Scientist: The binder covers a largely hydrophobic face of a helix, plus nearby loops, on a SAM-dependent methyltransferase from Parachlamydiales.

The target sequence is MPTAPAVSKTLFSNLSFLNLIEGKIYDLGAGWGSLVFPLAKEYPAKPVIGYENSLIPYLFCLIRAQVTAGRNVKIIHKNFYNVSLHDASLVVCYLYPGAMLKLKAKFEKELKPGCHVVSNTFTIPGWTPYDVWKTNDLYETKIYVYRIPGSISKT

The starting design, a 68-residue minibinder with two helices, is SLMKTKILLRETQILYPMLEKEKEDTKRELAAAGGTDPDLIAQLENKAMGQDMMTEGMKELTAMIRAQ

Predicted starting complex, target first:
Amino acid sequence: MPTAPAVSKTLFSNLSFLNLIEGKIYDLGAGWGSLVFPLAKEYPAKPVIGYENSLIPYLFCLIRAQVTAGRNVKIIHKNFYNVSLHDASLVVCYLYPGAMLKLKAKFEKELKPGCHVVSNTFTIPGWTPYDVWKTNDLYETKIYVYRIPGSISKT
Amino acid sequence: SLMKTKILLRETQILYPMLEKEKEDTKRELAAAGGTDPDLIAQLENKAMGQDMMTEGMKELTAMIRAQ
């Protein structure tokens, strides 16, 4: 699903303030590539992986990849629930609330401490955002930023 | 190359009717889903919104292909 231009602008204006750990960047539901390709340009030293299960957006992204600079992007035609995120540095998603609830369990199981999750519009239920970015347009769309806490002492 | 550009433009042209068919299918699914699972309705509405924005995406891709 395409990301609104104002959301993309807000996201990329603020991404540089995050201290990313080592690992890959994942776009869960790459859609039309409006985030995955600029992410690959912004982070040329990190592998950037877009998962897209819908055929037409996937084919669009494959064509776009052929004309986009940067060799660090890969678009994969798979359901992102079925792939590991254990090596993630940054996860970006724009998914409806039911999907975010399902992803919550996956993130808790698989993401390592210090990984960031950036969600357009929708929260992860029960998680407290590390930061919230807001678009500078009439919609004032919120972008929720989470950071996975250290796995040490919960006592 | 010029040959690669022509191939990519043809592939892009094939996507247009596929997108239009998916948009119509999504409209039918959304109409049929009335009064059912709210998560299904939200999913279909998100899908339809993304499809409705696709015309600009296809124009942008065509321009990118021609610019190389």
């Amino acid at each position: 699903m395409p990301t609104a231009p104002a959301v993309s602008k807000t996201l990329f204006s603020n991404l540089s303030f995050l201290n990313l750990i080592e690992g890959k960047i994942y776009d869960l539901g790459a859609g039309w590539g409006s985030l995955v390709f600029p992410l690959a340009k912004e982070y040329p030293a990190k592998p950037v992986i877009g998962y897209e299960n819908s055929l037409i957006p996937y084919l669009f992204c494959l064509i776009r990849a052929q004309v986009t600079a940067g060799r660090n992007v890969k678009i994969i035609h798979k359901n992102f629930y079925n792939v590991s995120l254990h090596d993630a540095s940054l996860v970006v998603c724009y998914l409806y609330p039911g999907a975010m609830l399902k992803l919550k369990a996956k993130f808790e199981k698989e993401l390592k401490p210090g990984c960031h999750v950036v969600s357009n519009t929708f929260t992860i239920p029960g998680w407290t955002p590390y930061d919230v970015w807001k678009t500078n347009d009439l919609y004032e769309t919120k972008i929720y930023v989470y950071r996975i806490p250290g796995s040490i002492s919960k006592t | 190359s010029l040959m690669k550009t022509k191939i990519l433009l043809r592939e892009t042209q094939i996507l247009y009717p596929m997108l239009e068919k998916e948009k119509e299918d999504t409209k039918r699914e959304l109409a049929a889903a009335g009064g059912t699972d709210p998560d299904l309705i939200a999913q279909l509405e998100n899908k339809a919104m993304g499809q409705d924005m696709m015309t600009e995406g296809m124009k942008e891709l065509t321009a990118m292909i021609r610019a190389q």

How do they fit together?

Colleague: Both binder helices lie against the target stretch from Ile56 to Val67, and the second also reaches the target's Pro2 and Trp32. All structures and outcomes here are computed predictions, with no experiment to confirm them.

Scientist: Take K4S/D39K/M54L. What do those binder residues touch?

Colleague: Lys4 hydrogen-bonds to the backbone of the target's Gln66, Met54 rests on Trp32 and Phe60, and Asp39 has no steady partner. The mutant ranks far worse, with no reliable pose. Serine may be too short for that bond, but the three mutations can't be separated.

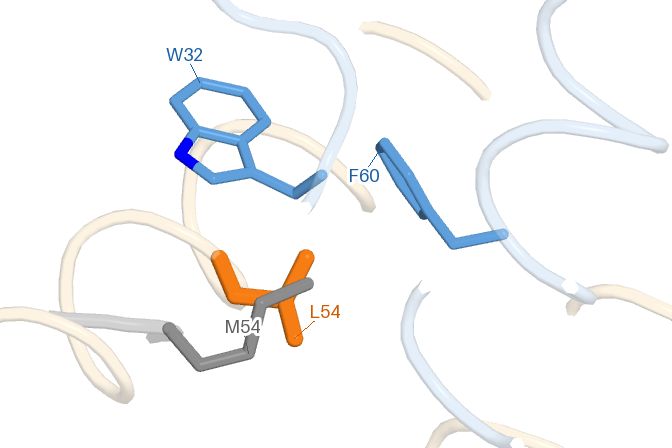
M54L beside the target's Trp32 and Phe60, with the old side chain gray, the new one orange and target residues blue. These views use one predicted model apiece and draw its polar contacts as dashes; the description keeps to bonds found in a majority of the models.

Scientist: What about E11L/E22Q/Q51L?

Colleague: In the first helix, Glu11 lies against the target's Ile63 and Glu22 against Ile56, while Gln51 in the second makes no lasting contact. This ranks better and becomes the parent, the design that subsequent mutants build on. Leu11 and Gln22 keep those partners, and Leu51 reaches Trp32. The binder's Thr12 picks up Ile63, while Leu15 trades Ile63 for Ile56. Removing charges from beside hydrophobic side chains and adding nonpolar contact plausibly helps, though the credit is shared.

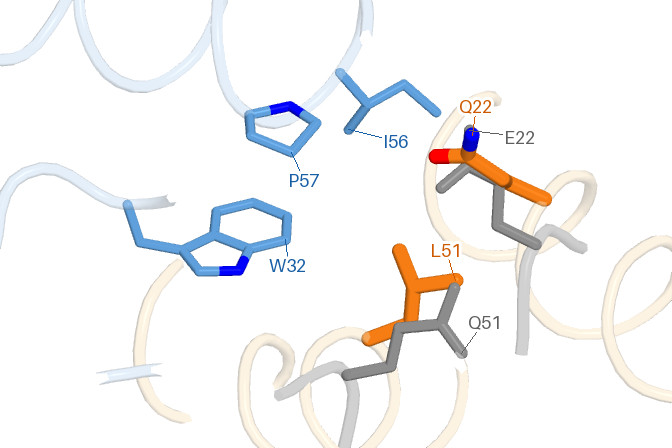
E22Q and Q51L with the target's Trp32, Ile56 and Pro57.

Scientist: And A31E/A33N/N46D?

Colleague: Both alanines are clear of the target, and Asn46, in the second helix, touches its Met1. Predicted binding is weaker. Asp46 only grazes Met1, and the other two still contact nothing, so the interface offers little explanation.

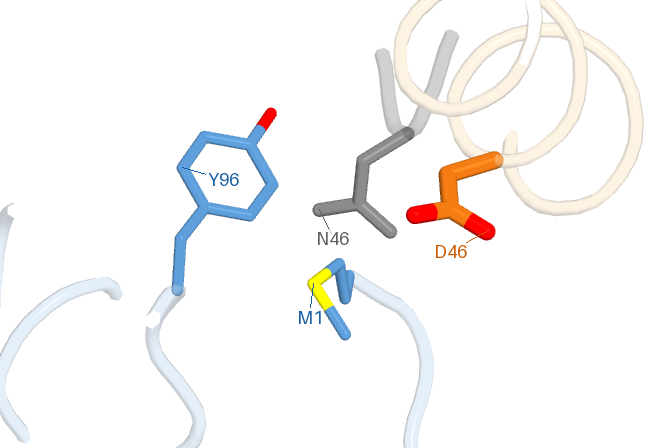
N46D with the target's Met1 and Tyr96.

Scientist: What does N46D do alone?

Colleague: It replaces the amide next to Met1 with an acid, and the ranking is about the same. Asp46 keeps that contact. The previous loss therefore probably involves the alanine mutations, alone or in combination with this one. The parent keeps Asn46.

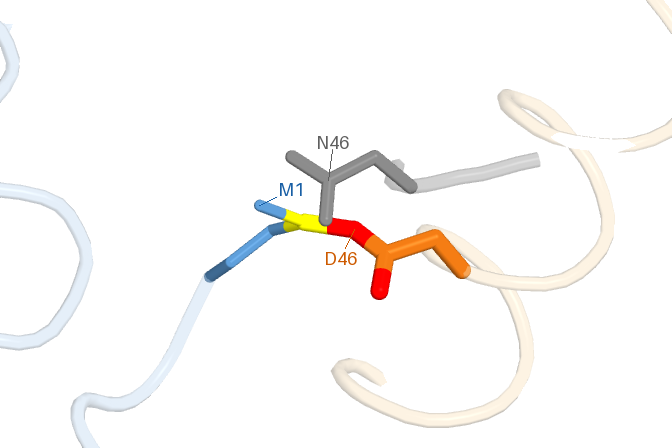
N46D beside the target's Met1.

Scientist: How about L8Y/L15A/M18F, along the first helix?

Colleague: Leu8 meets the target's Gln66, Leu15 covers Ile56, Leu59 and Phe60, and Met18 touches Ile56 and Leu59. The mutant ranks far worse. The binder shifts, putting Tyr8 against Ile63, Gln66 and Val67, Ala15 by Trp32, and Phe18 against Trp32, Ile56 and Pro57. Lys4 loses its hydrogen bond. The added rings apparently don't make up for the packing that is disturbed.

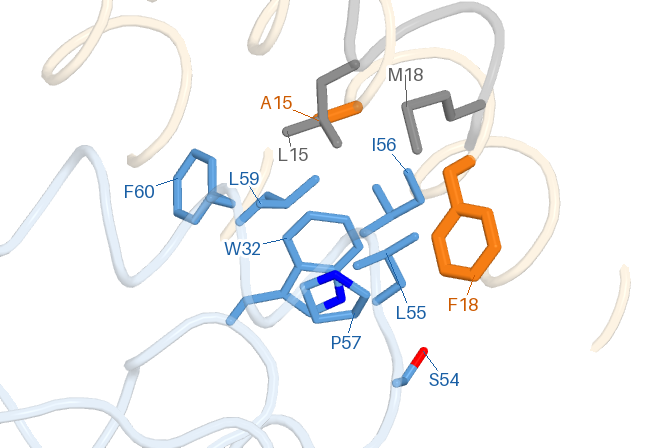
L15A and M18F among target residues including Trp32, Ile56, Leu59 and Phe60.

Scientist: Where does M18N/Q43L/L61V lead?

Colleague: Met18 sits on Ile56 and Leu59, Gln43 has no regular partner, and Leu61 in the second helix nestles against the target's Phe60, Ile63 and Arg64. Predicted binding is much weaker, and no dependable pose emerges. Shortening two hydrophobic contact residues, and making one polar, could undermine both helices' hold.

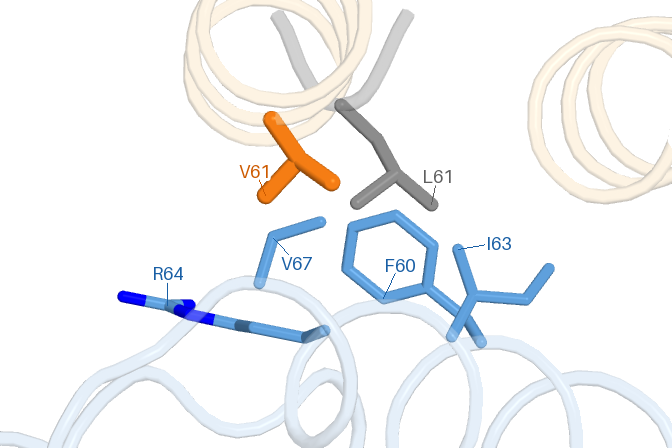
L61V with the target's Phe60, Ile63, Arg64 and Val67.

Scientist: And L8R/N46Q/L61M?

Colleague: These replace the binder residues touching Gln66, Met1 and the patch around Phe60, respectively. It ranks far worse, without a trustworthy placement. Methionine is still hydrophobic, so leucine's shape may matter at 61, but the new charge at 8 could equally be responsible.

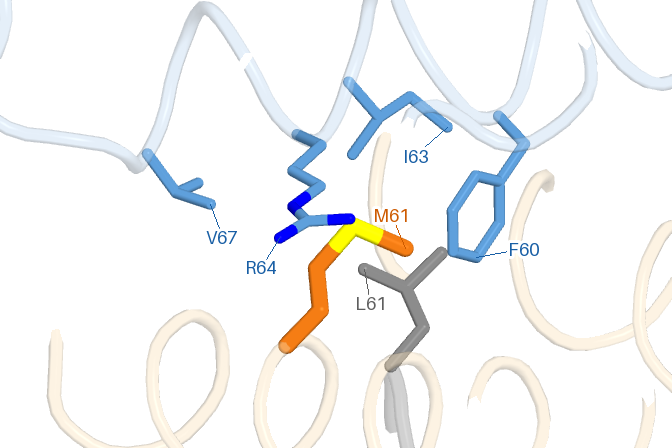
L61M with the target's Phe60, Ile63, Arg64 and Val67.

Scientist: What happens with D39R/L61Q/Q68L?

Colleague: Asp39 is off the interface, Leu61 occupies that same patch, and the terminal Gln68 touches the target's Val67. Predicted binding is far weaker. Gln61 hydrogen-bonds to the backbone of Phe60 and still touches Phe60 and Ile63, but gives up Arg64. Neither Arg39 nor Leu68 holds a contact, and Asn46 leaves Met1. One hydrogen bond seems a poor exchange for the lost packing.

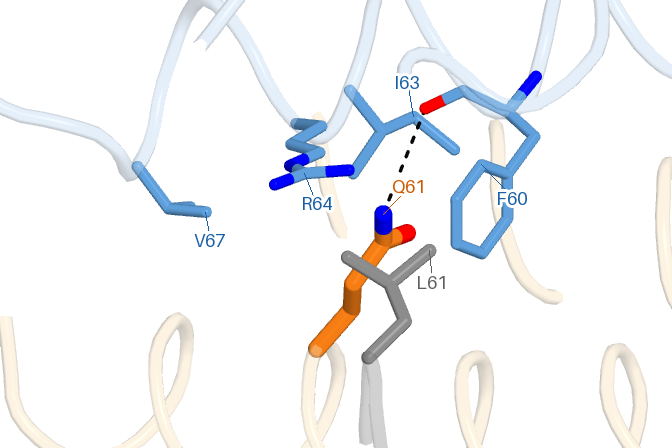
L61Q with the target's Phe60, Ile63, Arg64 and Val67.

Scientist: Then L19V/Q22K/L61K?

Colleague: Leu19 brushes the target's Trp32 and Ile56, Gln22 rests on Ile56, and Leu61 on Phe60, Ile63 and Arg64. The mutant ranks far worse, and its pose is uncertain. Lysines would bring charge against hydrophobic surface, one of them near the positive Arg64, which is likely unfavorable.

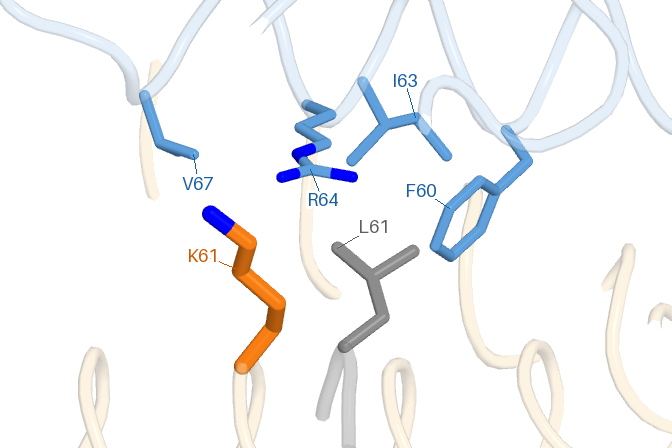
L61K with the target's Phe60, Ile63, Arg64 and Val67.

Scientist: What about M49E by itself?

Colleague: The binder's Met49, in the second helix, touches the target's Met1. Predicted binding is essentially unchanged, so the parent stays. Glu49 retains the contact, suggesting that this exposed end of the target doesn't demand a hydrophobic partner.

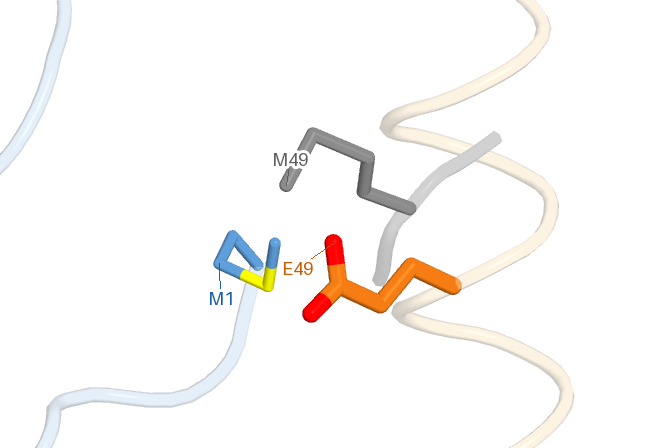
M49E beside the target's Met1.

Scientist: And L8R/N46S/M49D?

Colleague: Leu8 lies against Gln66, while Asn46 and Met49 both touch Met1. This ranks much worse. Arg8 spreads over Ile63, Gln66 and Val67 and hydrogen-bonds to Gln66, but the binder's Lys4 loses its own hold there. Ser46 only skims Tyr94, and Asp49 has no steady partner. Arginine may displace Lys4, as tyrosine may have, though the lost Met1 contacts could also matter.

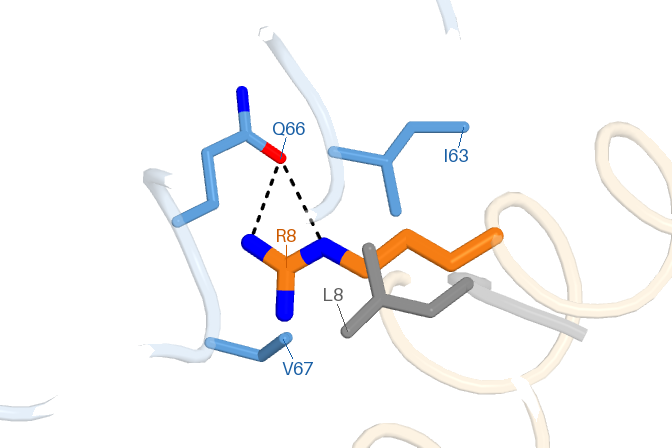
L8R with the target's Ile63, Gln66 and Val67.

Scientist: How does L15I/N46T/L61V fare?

Colleague: Leu15 spans Ile56, Leu59 and Phe60, Asn46 meets Met1, and Leu61 spans Phe60, Ile63 and Arg64. Predicted binding is far weaker. Ile15 loses Phe60, Thr46 loses Met1, and Val61 keeps only Phe60. All three new side chains branch close to the backbone, which probably limits their reach and suits a helix less well.

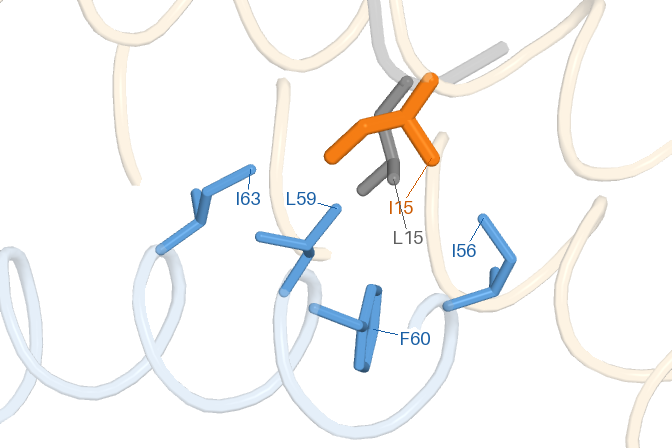
L15I with the target's Ile56, Leu59, Phe60 and Ile63.

Scientist: What does T62I do?

Colleague: Thr62, in the second helix, has no consistent contact with the target. The mutant ranks worse. Ile62 makes none either, so contacts don't explain the loss.

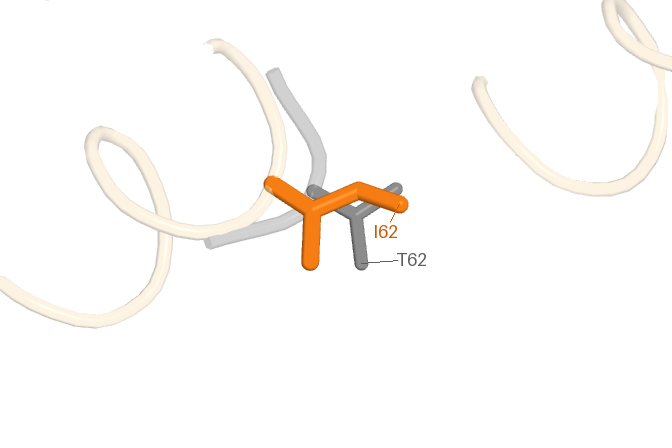
T62I, with no target residue close enough to be drawn.

Scientist: And G57F?

Colleague: Gly57, also in the second helix, comes just within reach of the target's Phe60. It ranks far worse, and no convincing pose is found. As this parent sits, there may be no room for a ring.

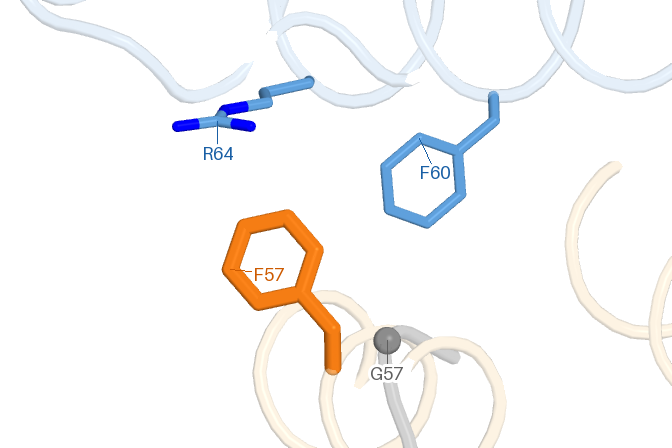
G57F with the target's Phe60 and Arg64.

Scientist: What about K23Y/M49E/M53A?

Colleague: Lys23 makes no steady contact, Met49 touches the target's Met1, and Met53 touches Met1 and Pro2. Predicted binding is stronger, and this becomes the parent. The binder moves so that Ala53 meets Phe60 and Glu49 grazes Trp32, while Tyr23 stays off the interface. Lys4 adds a hydrogen bond to Gln66, Leu8 gains Ile63 and Leu19 gains Trp32. In exchange, Thr12 leaves Ile63, Leu15 leaves Ile56 and Asn46 leaves Met1. M49E alone changed little, so the small alanine may be what permits the new seating, though it isn't isolated.

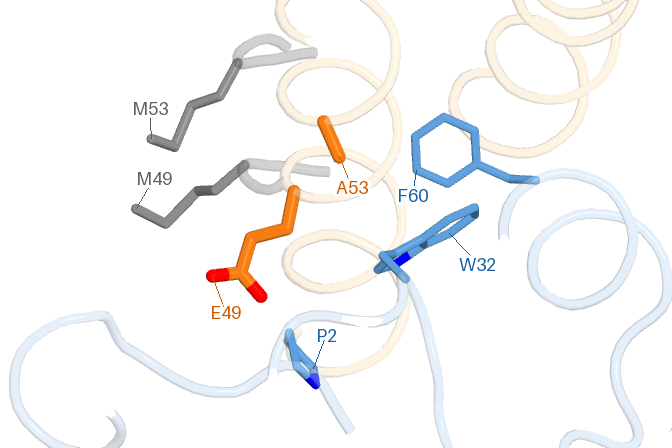
M53A and M49E with the target's Pro2, Trp32 and Phe60, the old binder laid onto the new pose.

Scientist: What does G57F do on this parent?

Colleague: Here Gly57 has no steady contact at all. The mutant ranks better and is kept. Phe57 lies against the target's Phe60, Ile63, Arg64 and Val67, and Leu15 regains Ile63, although Lys4 loses its added hydrogen bond. The shifted pose presumably opens a space that the ring can fill, which would explain why one mutation has opposite effects on two parents.

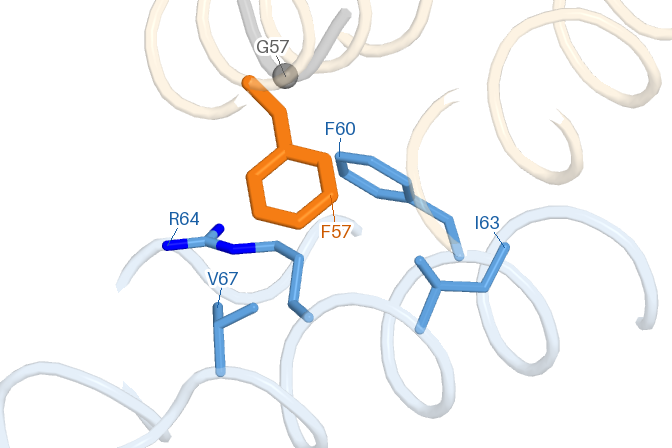
G57F with the target's Phe60, Ile63, Arg64 and Val67.

Scientist: Which design is best overall?

Colleague: That last mutant, which carries E11L/E22Q/K23Y/M49E/Q51L/M53A/G57F. It ranks far better than the start, and its interface is predicted with confidence.

Its sequence is SLMKTKILLRLTQILYPMLEKQYEDTKRELAAAGGTDPDLIAQLENKAEGLDAMTEFMKELTAMIRAQ

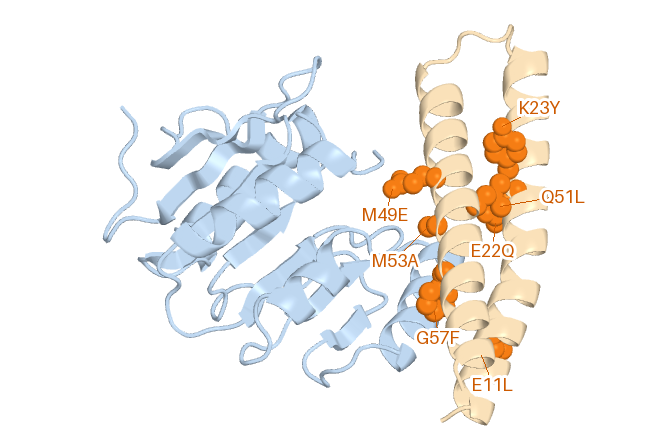
The final complex, with the target pale blue, the binder pale orange and side chains that differ from the start as orange spheres.

Scientist: So what does this target want from a binder?

Colleague: The predictions favor hydrophobic coverage of the target's Phe60 and Ile63. The binder's first helix supplies leucines at 8, 11 and 15, along with Thr12. The second supplies a small Ala53, Met54 and an aromatic Phe57. At the edges, Lys4 hydrogen-bonds to the backbone of Gln66, a neutral Gln22 meets Ile56, and Leu19, Glu49 and a hydrogen-bonding Asn46 engage Trp32.

They disfavor mutants that put charged or bulky residues at 8, or that replace leucine at 15 or 61, although those mutations always came with others. Leu61 is not a steady contact in the final pose, where Phe57 covers its former patch. Above all, avoid adding bulk without room for it: the ring at 57 is favored only once K23Y/M49E/M53A has reseated the binder.